The target is ribonuclease VapC from a Planctomycetaceae bacterium, and the binder is a nanobody of 113 residues.

Target sequence, possibly one domain of the protein: MKNVYVLDASVALKAQLAEAGSEQARKLVADFLNGEIELIAPSTILVEIGHALTRAERRGIIPVGDSERLYKGFLRTSPRIIDFSQLLFRAITLSSETRIGVYDCLYVALEEREECELMTADERLVNTMAGKFDRIVVLEQK

Starting nanobody: DVQLQASGGGSVQAGGSLRLSCVASQNIDITGATGWYRQVPGSQRERVALIIGTTTYYAGSVEGRFTISRDNAKNSIYLQMNNLKPEDSAVYYCRAYKGKVYWGQGTQVTVSS

The site spans target strand residues Y5, E117, M119, V137 and V138, a helix bearing Q24, K27, L28 and D31, and loop residues including N3, D134, R135 and L139. The nanobody meets it with its three binding loops, CDR1 to CDR3, and part of its framework. Numbering runs sequentially along each chain and follows no antibody scheme.

All structures and binding outcomes here are computed, not measured. Each round mutates the working design, the best so far, and is compared with it. Mutations are always in the binder.

What do T to W at position 31 and G to A at position 53 do to target engagement? They are predicted to weaken it greatly, and the starting nanobody remains the working design. Originally, T31 in CDR1 grazes target N3 and Y5, while G53 in CDR2 grazes those two and I37. The variant has no reliable pose, so its contacts cannot show which mutation is responsible.

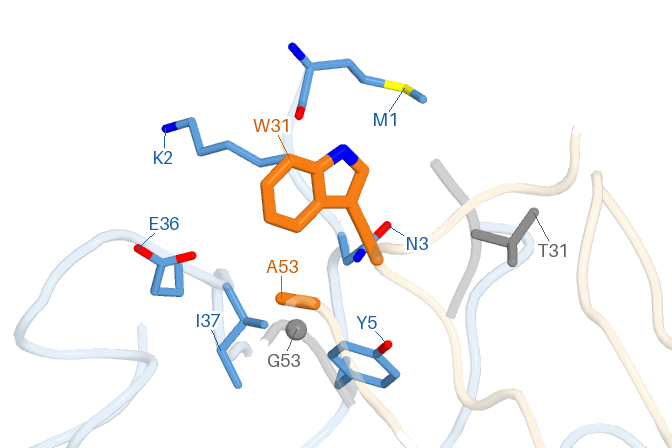
T to W at 31 and G to A at 53, overlaid on the earlier pose near target N3, Y5 and I37, with old side chains gray, new ones orange and target residues blue. The close-ups each come from a single predicted structure, whose polar contacts are dashed; only those that persist from model to model count as bonds in the text.

If the binder carries only T to W at position 31, does binding get stronger? No, predicted binding is far weaker, and the mutation is dropped. The nanobody takes a different pose, in which W31 leaves target N3 and Y5, lies against V138 and E140, and forms a hydrogen bond with V138, backbone to backbone. The large ring probably does not fit the original arrangement. It could account for the previous result by itself.

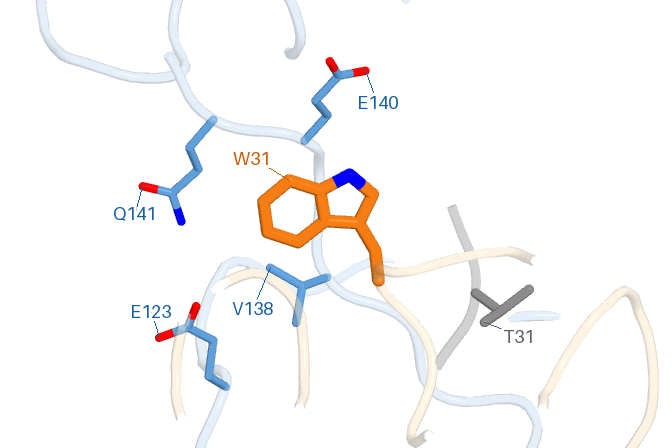
T to W at 31 near target V138 and E140, with the old binder overlaid on the new pose.

True or false: would A to V at position 33 with T to I at position 54 favor binding? False; the pair is predicted to disfavor it strongly and is set aside. The backbone of A33 in CDR1 hydrogen-bonds to target Y5 and E117, and T54 in CDR2 lightly touches D31 and E36. No dependable pose emerges for the variant. Branched valine might crowd those bonds, or nonpolar isoleucine might suit its acidic neighbors poorly.

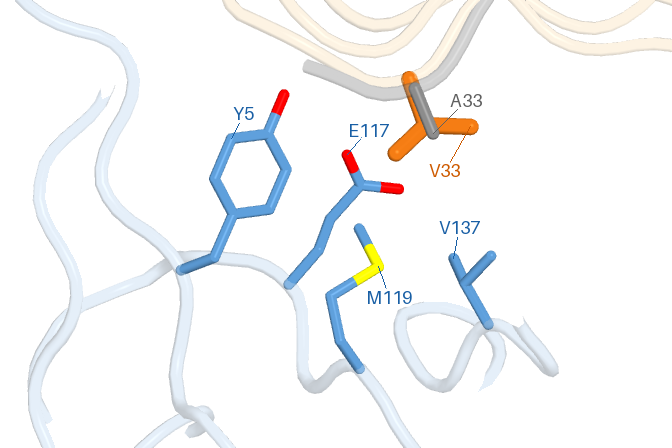
A to V at 33, overlaid on the earlier pose near target Y5, E117, M119 and V137.

What follows from I to L at position 30 with Y to F at position 97? Predicted engagement is stronger, and both mutations enter the working design. In CDR1, I30 just reaches target N3, whereas L30 keeps no consistent contact. In CDR3, Y97 rests on target E117 and R135 and hydrogen-bonds to the backbone of E115. F97 gives up that bond but adds C116 to its packing. The ring may sit better without its hydroxyl, although neither mutation can be credited separately.

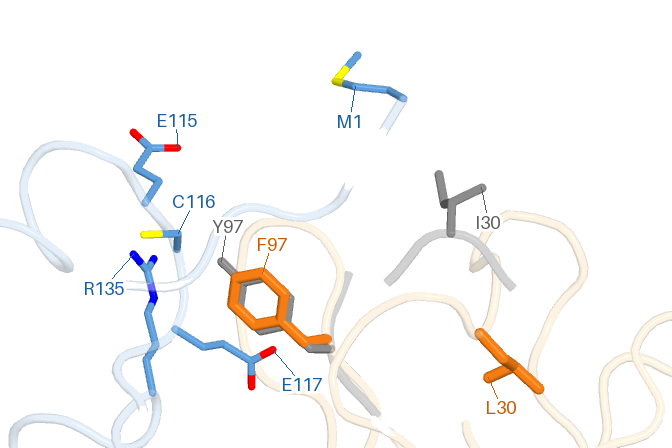
Y to F at 97 and I to L at 30, with target M1, E115, C116, E117 and R135.

Would I to K at position 52 and V to W at position 101 strengthen binding? No, they are expected to weaken it sharply, and neither is kept. I52 in CDR2 lies against target Y5 and M119, and V101 in CDR3 against D134 and R135. The variant cannot be placed with confidence. Burying a charge on a hydrophobic patch is usually costly, but the bulk of tryptophan could also be responsible.

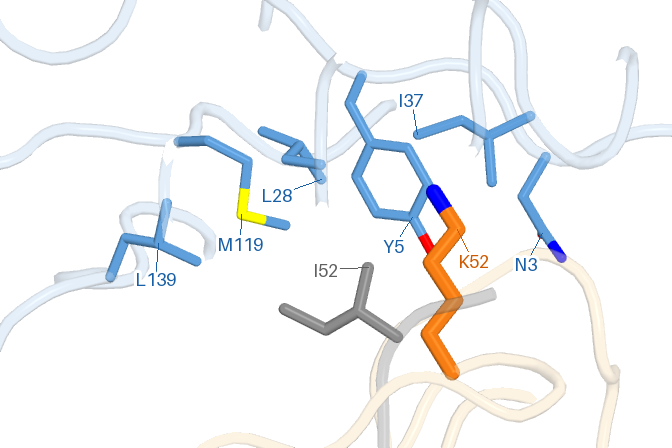
I to K at 52, overlaid on the earlier pose near target Y5, L28 and M119.

Is it true that L to P at position 50 with G to H at position 53 favors binding? No, the prediction is far worse, and the working design stands. These CDR2 residues make only glancing contact, L50 with target V137 and G53 with D31 and I37. With no trustworthy pose for the variant, a distorted backbone from proline and crowding from histidine both remain possible.

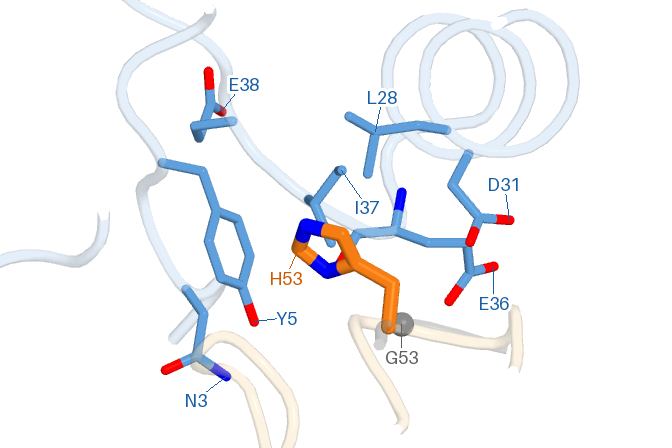
G to H at 53, overlaid on the earlier pose near target D31, E36 and I37.

How does engagement respond to L to K at position 50 and Y to S at position 57? It is predicted to fall steeply, so both are discarded. L50 skims target V137, while Y57 in CDR2 presses against Q24 and L139 and hydrogen-bonds to the backbone of L28. The variant finds no convincing pose. Serine probably cannot fill the ring's space, and lysine brings a charge near a nonpolar residue; either could matter.

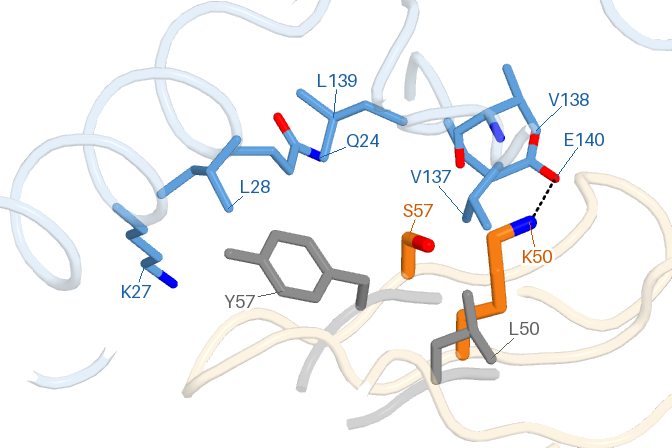
Y to S at 57 and L to K at 50, with target Q24, L28, V137 and L139.

If the binder carries G to E at position 32, does it bind more strongly? No, modelled binding is much weaker, and glycine stays. G32 in CDR1 sits at the fringe of target N3, Y5 and E117, and the variant has no reliable pose. Glutamate adds bulk and a negative charge near the target's own E117, so crowding or repulsion is a plausible cause.

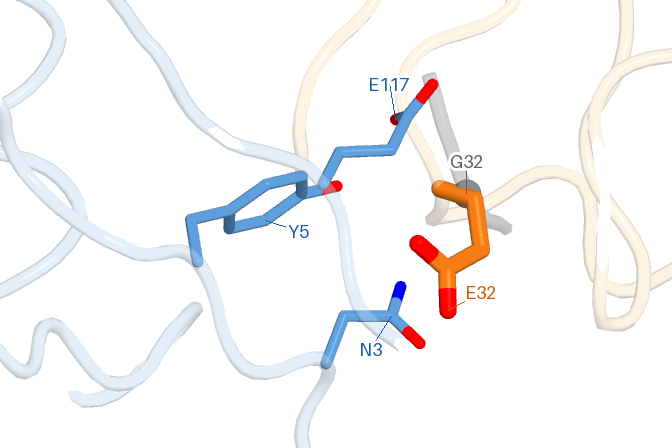
G to E at 32, with target N3, Y5 and E117.

True or false: do Y to N at position 57 and G to F at position 99 favor binding? False; computed binding is far poorer, and neither carries forward. N57 loses tyrosine's bond to the target L28 backbone. Instead it hydrogen-bonds to Q24 and the E140 backbone and lies against L139 and E140. In CDR3, F99 keeps glycine's backbone bond to target R135, and binder T54 gains contact with D31. New polar bonds may be a poor substitute for a ring at 57, though F99 could share the blame.

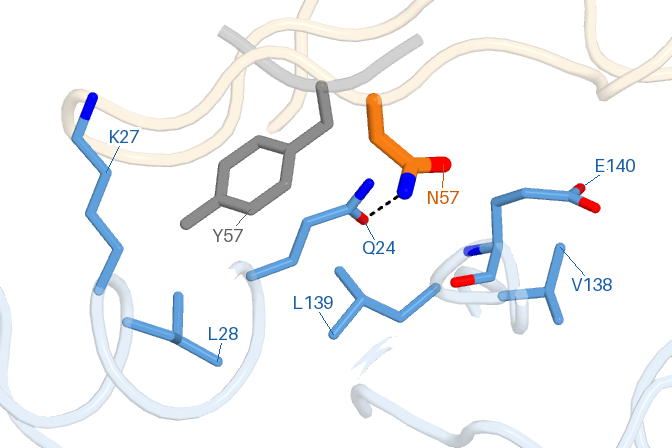
Y to N at 57, with target Q24, L28, L139 and E140.

What is the consequence of F to E at position 97? Engagement is predicted to be far weaker, and phenylalanine is retained. F97 covers target C116, E117 and R135, but the glutamate variant yields no dependable pose. Although R135 offers an opposite charge, losing the ring and placing an acid near E115 and E117 probably outweigh that attraction.

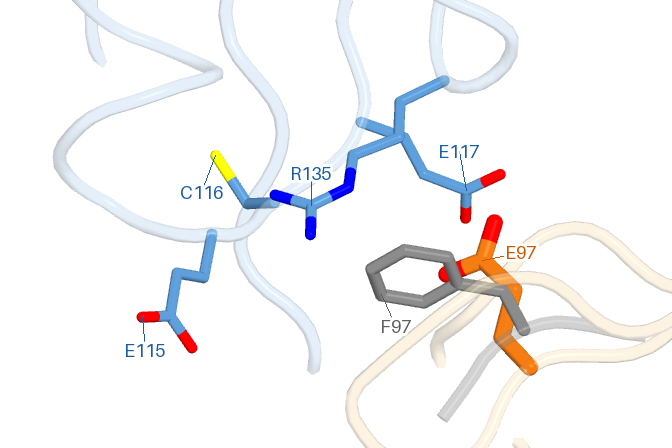
F to E at 97, overlaid on the earlier pose near target E115, C116, E117 and R135.

Would G to A at position 53, on its own, strengthen binding? Yes, predicted binding improves, and A53 joins the working design. Like glycine, it only brushes target D31 and I37, now along with E36. Elsewhere, binder R47 gains packing with target Q141 and I52 with L28, while G99 loses its backbone bond to R135. Alanine may steady CDR2 and help seat its neighbors. Its earlier pairing with W31 shows how a useful mutation can be hidden by its partner.

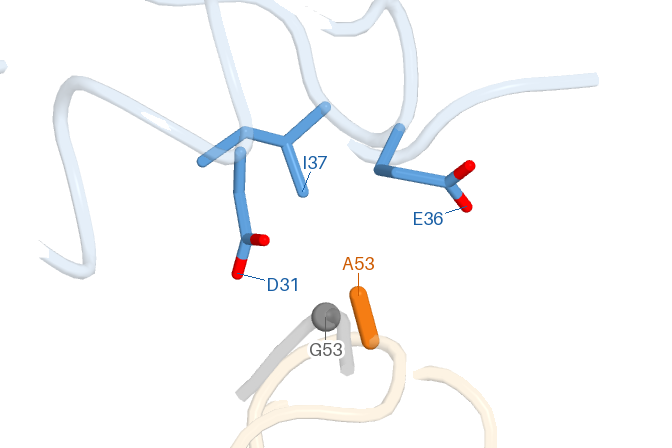
G to A at 53, with target D31, E36 and I37.

Is it true that T to I at position 55 favors binding? No, it is predicted to disfavor binding heavily and is not adopted. T55 in CDR2 leans on target K27 and hydrogen-bonds to D31; isoleucine touches both but cannot form that bond. Binder T54 gains a bond to D31 and R47 one to the V138 backbone, but I52, Y57 and A59 lose packing with target L28, K27 and Q141, respectively. A larger, nonpolar side chain seems to unsettle the loop against this charged stretch of helix.

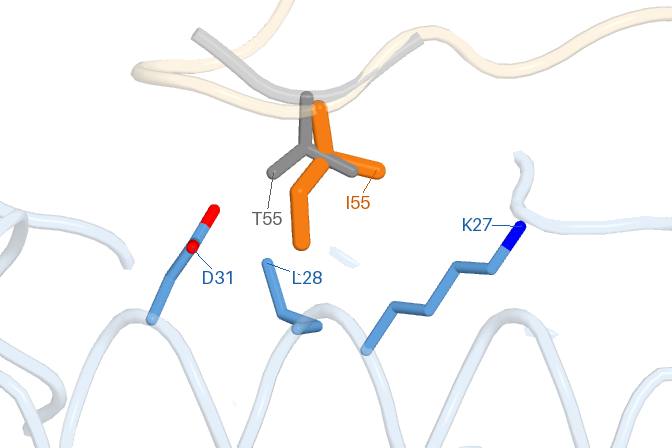
T to I at 55, with target K27, L28 and D31.

What happens to engagement with T to S at position 31 and F to L at position 97? The prediction is much weaker, and both are left behind. S31 preserves the backbone bond that T31 now makes to target N3. L97 still meets E117 and R135 but loses C116, while binder G99 regains its bond to R135. Leucine may cover this surface less well than a flat ring, though a cost from serine cannot be excluded.

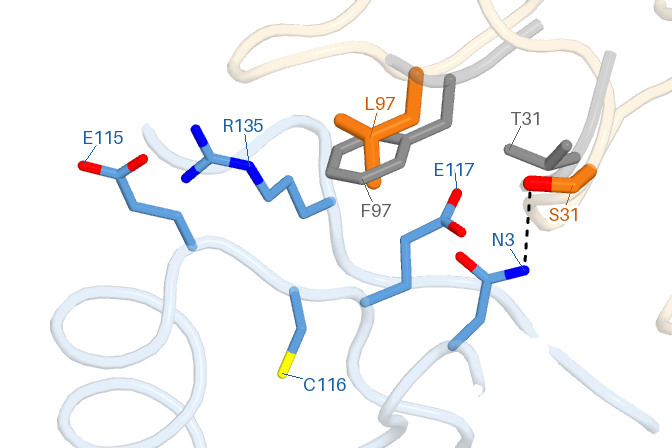
F to L at 97 and T to S at 31, with target N3, C116, E117 and R135.

If the binder carries Y to F at position 57, does binding get stronger? No, it is expected to stay about the same, so the working design keeps tyrosine. F57 still lies against target Q24 and L139, trading K27 contact and the L28 backbone bond for packing with L28. The binder also loses the T55 bond to D31, the Y58 backbone bond to Q24 and A59 contact with Q141. In exchange, T31 gains a bond to target N3, R47 bonds to the V138 backbone, and L50 packs against V137. The ring appears to matter more than its hydroxyl.

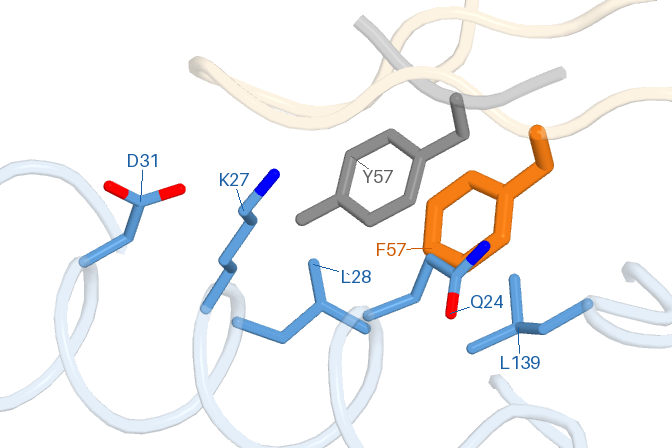
Y to F at 57, with target Q24, K27, L28 and L139.

True or false: does L to P at position 50, alone, favor binding? False; predicted binding drops greatly, and leucine stays. L50 hardly reaches target V137, yet the variant has no credible pose. So little contact cannot explain the loss. Proline, which lacks a backbone NH, may disrupt the strand leading into CDR2.

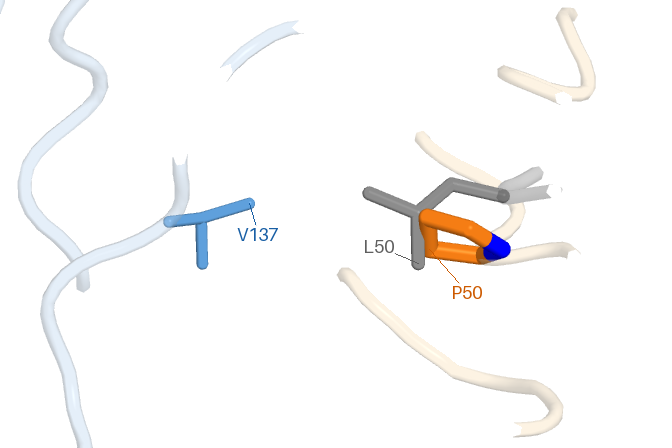
L to P at 50, with target V137.

What does R to E at position 95 do to engagement? It is predicted to weaken it severely, and arginine is kept. R95 in CDR3 forms a salt bridge with target E117 and hydrogen-bonds to the D134 backbone. The variant cannot be placed reliably, probably because reversing the charge turns attraction to E117 into repulsion.

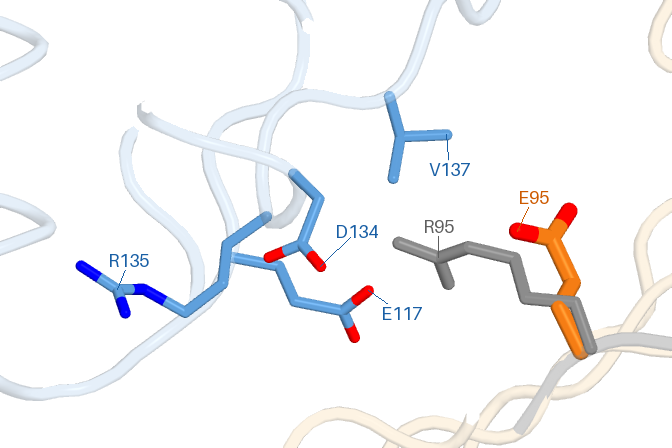
R to E at 95, overlaid on the earlier pose near target E117, D134 and R135.

The best design overall carries I to L at position 30, G to A at position 53 and Y to F at position 97. It is predicted to bind far better than the starting nanobody, with a confidently modelled interface.

Final nanobody: DVQLQASGGGSVQAGGSLRLSCVASQNIDLTGATGWYRQVPGSQRERVALIIATTTYYAGSVEGRFTISRDNAKNSIYLQMNNLKPEDSAVYYCRAFKGKVYWGQGTQVTVSS

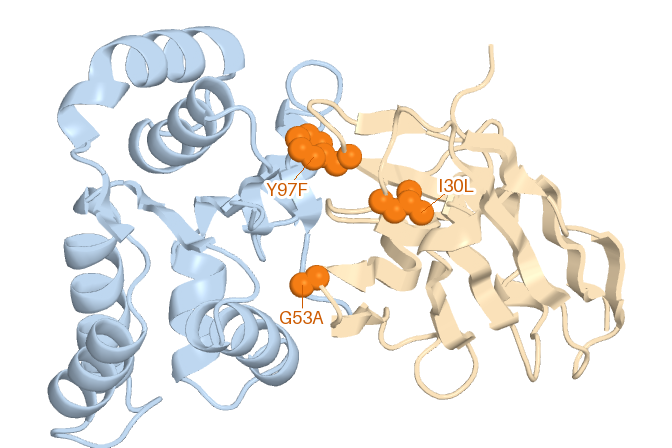
The whole final complex, with the target pale blue, the binder pale orange and side chains that differ from the start as orange spheres.

For this target, the predictions favor a positive R95 against target E117 and an aromatic ring at binder position 97 over C116, E117 and R135, with phenylalanine adopted alongside L30. In CDR2, they favor alanine at 53, small polar T55 facing target K27 and D31, and tyrosine or phenylalanine at 57 between Q24 and L139.

Hydrophobic I52 on target Y5, L28 and M119, and V101 on D134 and R135, also carry the modelled interface, though neither is tested alone. Backbone bonds from binder T31, A33 and Y58, and contacts from Q44, R47 and A59, complete it.

The predictions argue against glutamate at 32, 95 or 97, tryptophan at 31, proline at 50 and isoleucine at 55. They favor keeping the rings and the salt bridge, and making only modest changes even where a residue scarcely touches the target.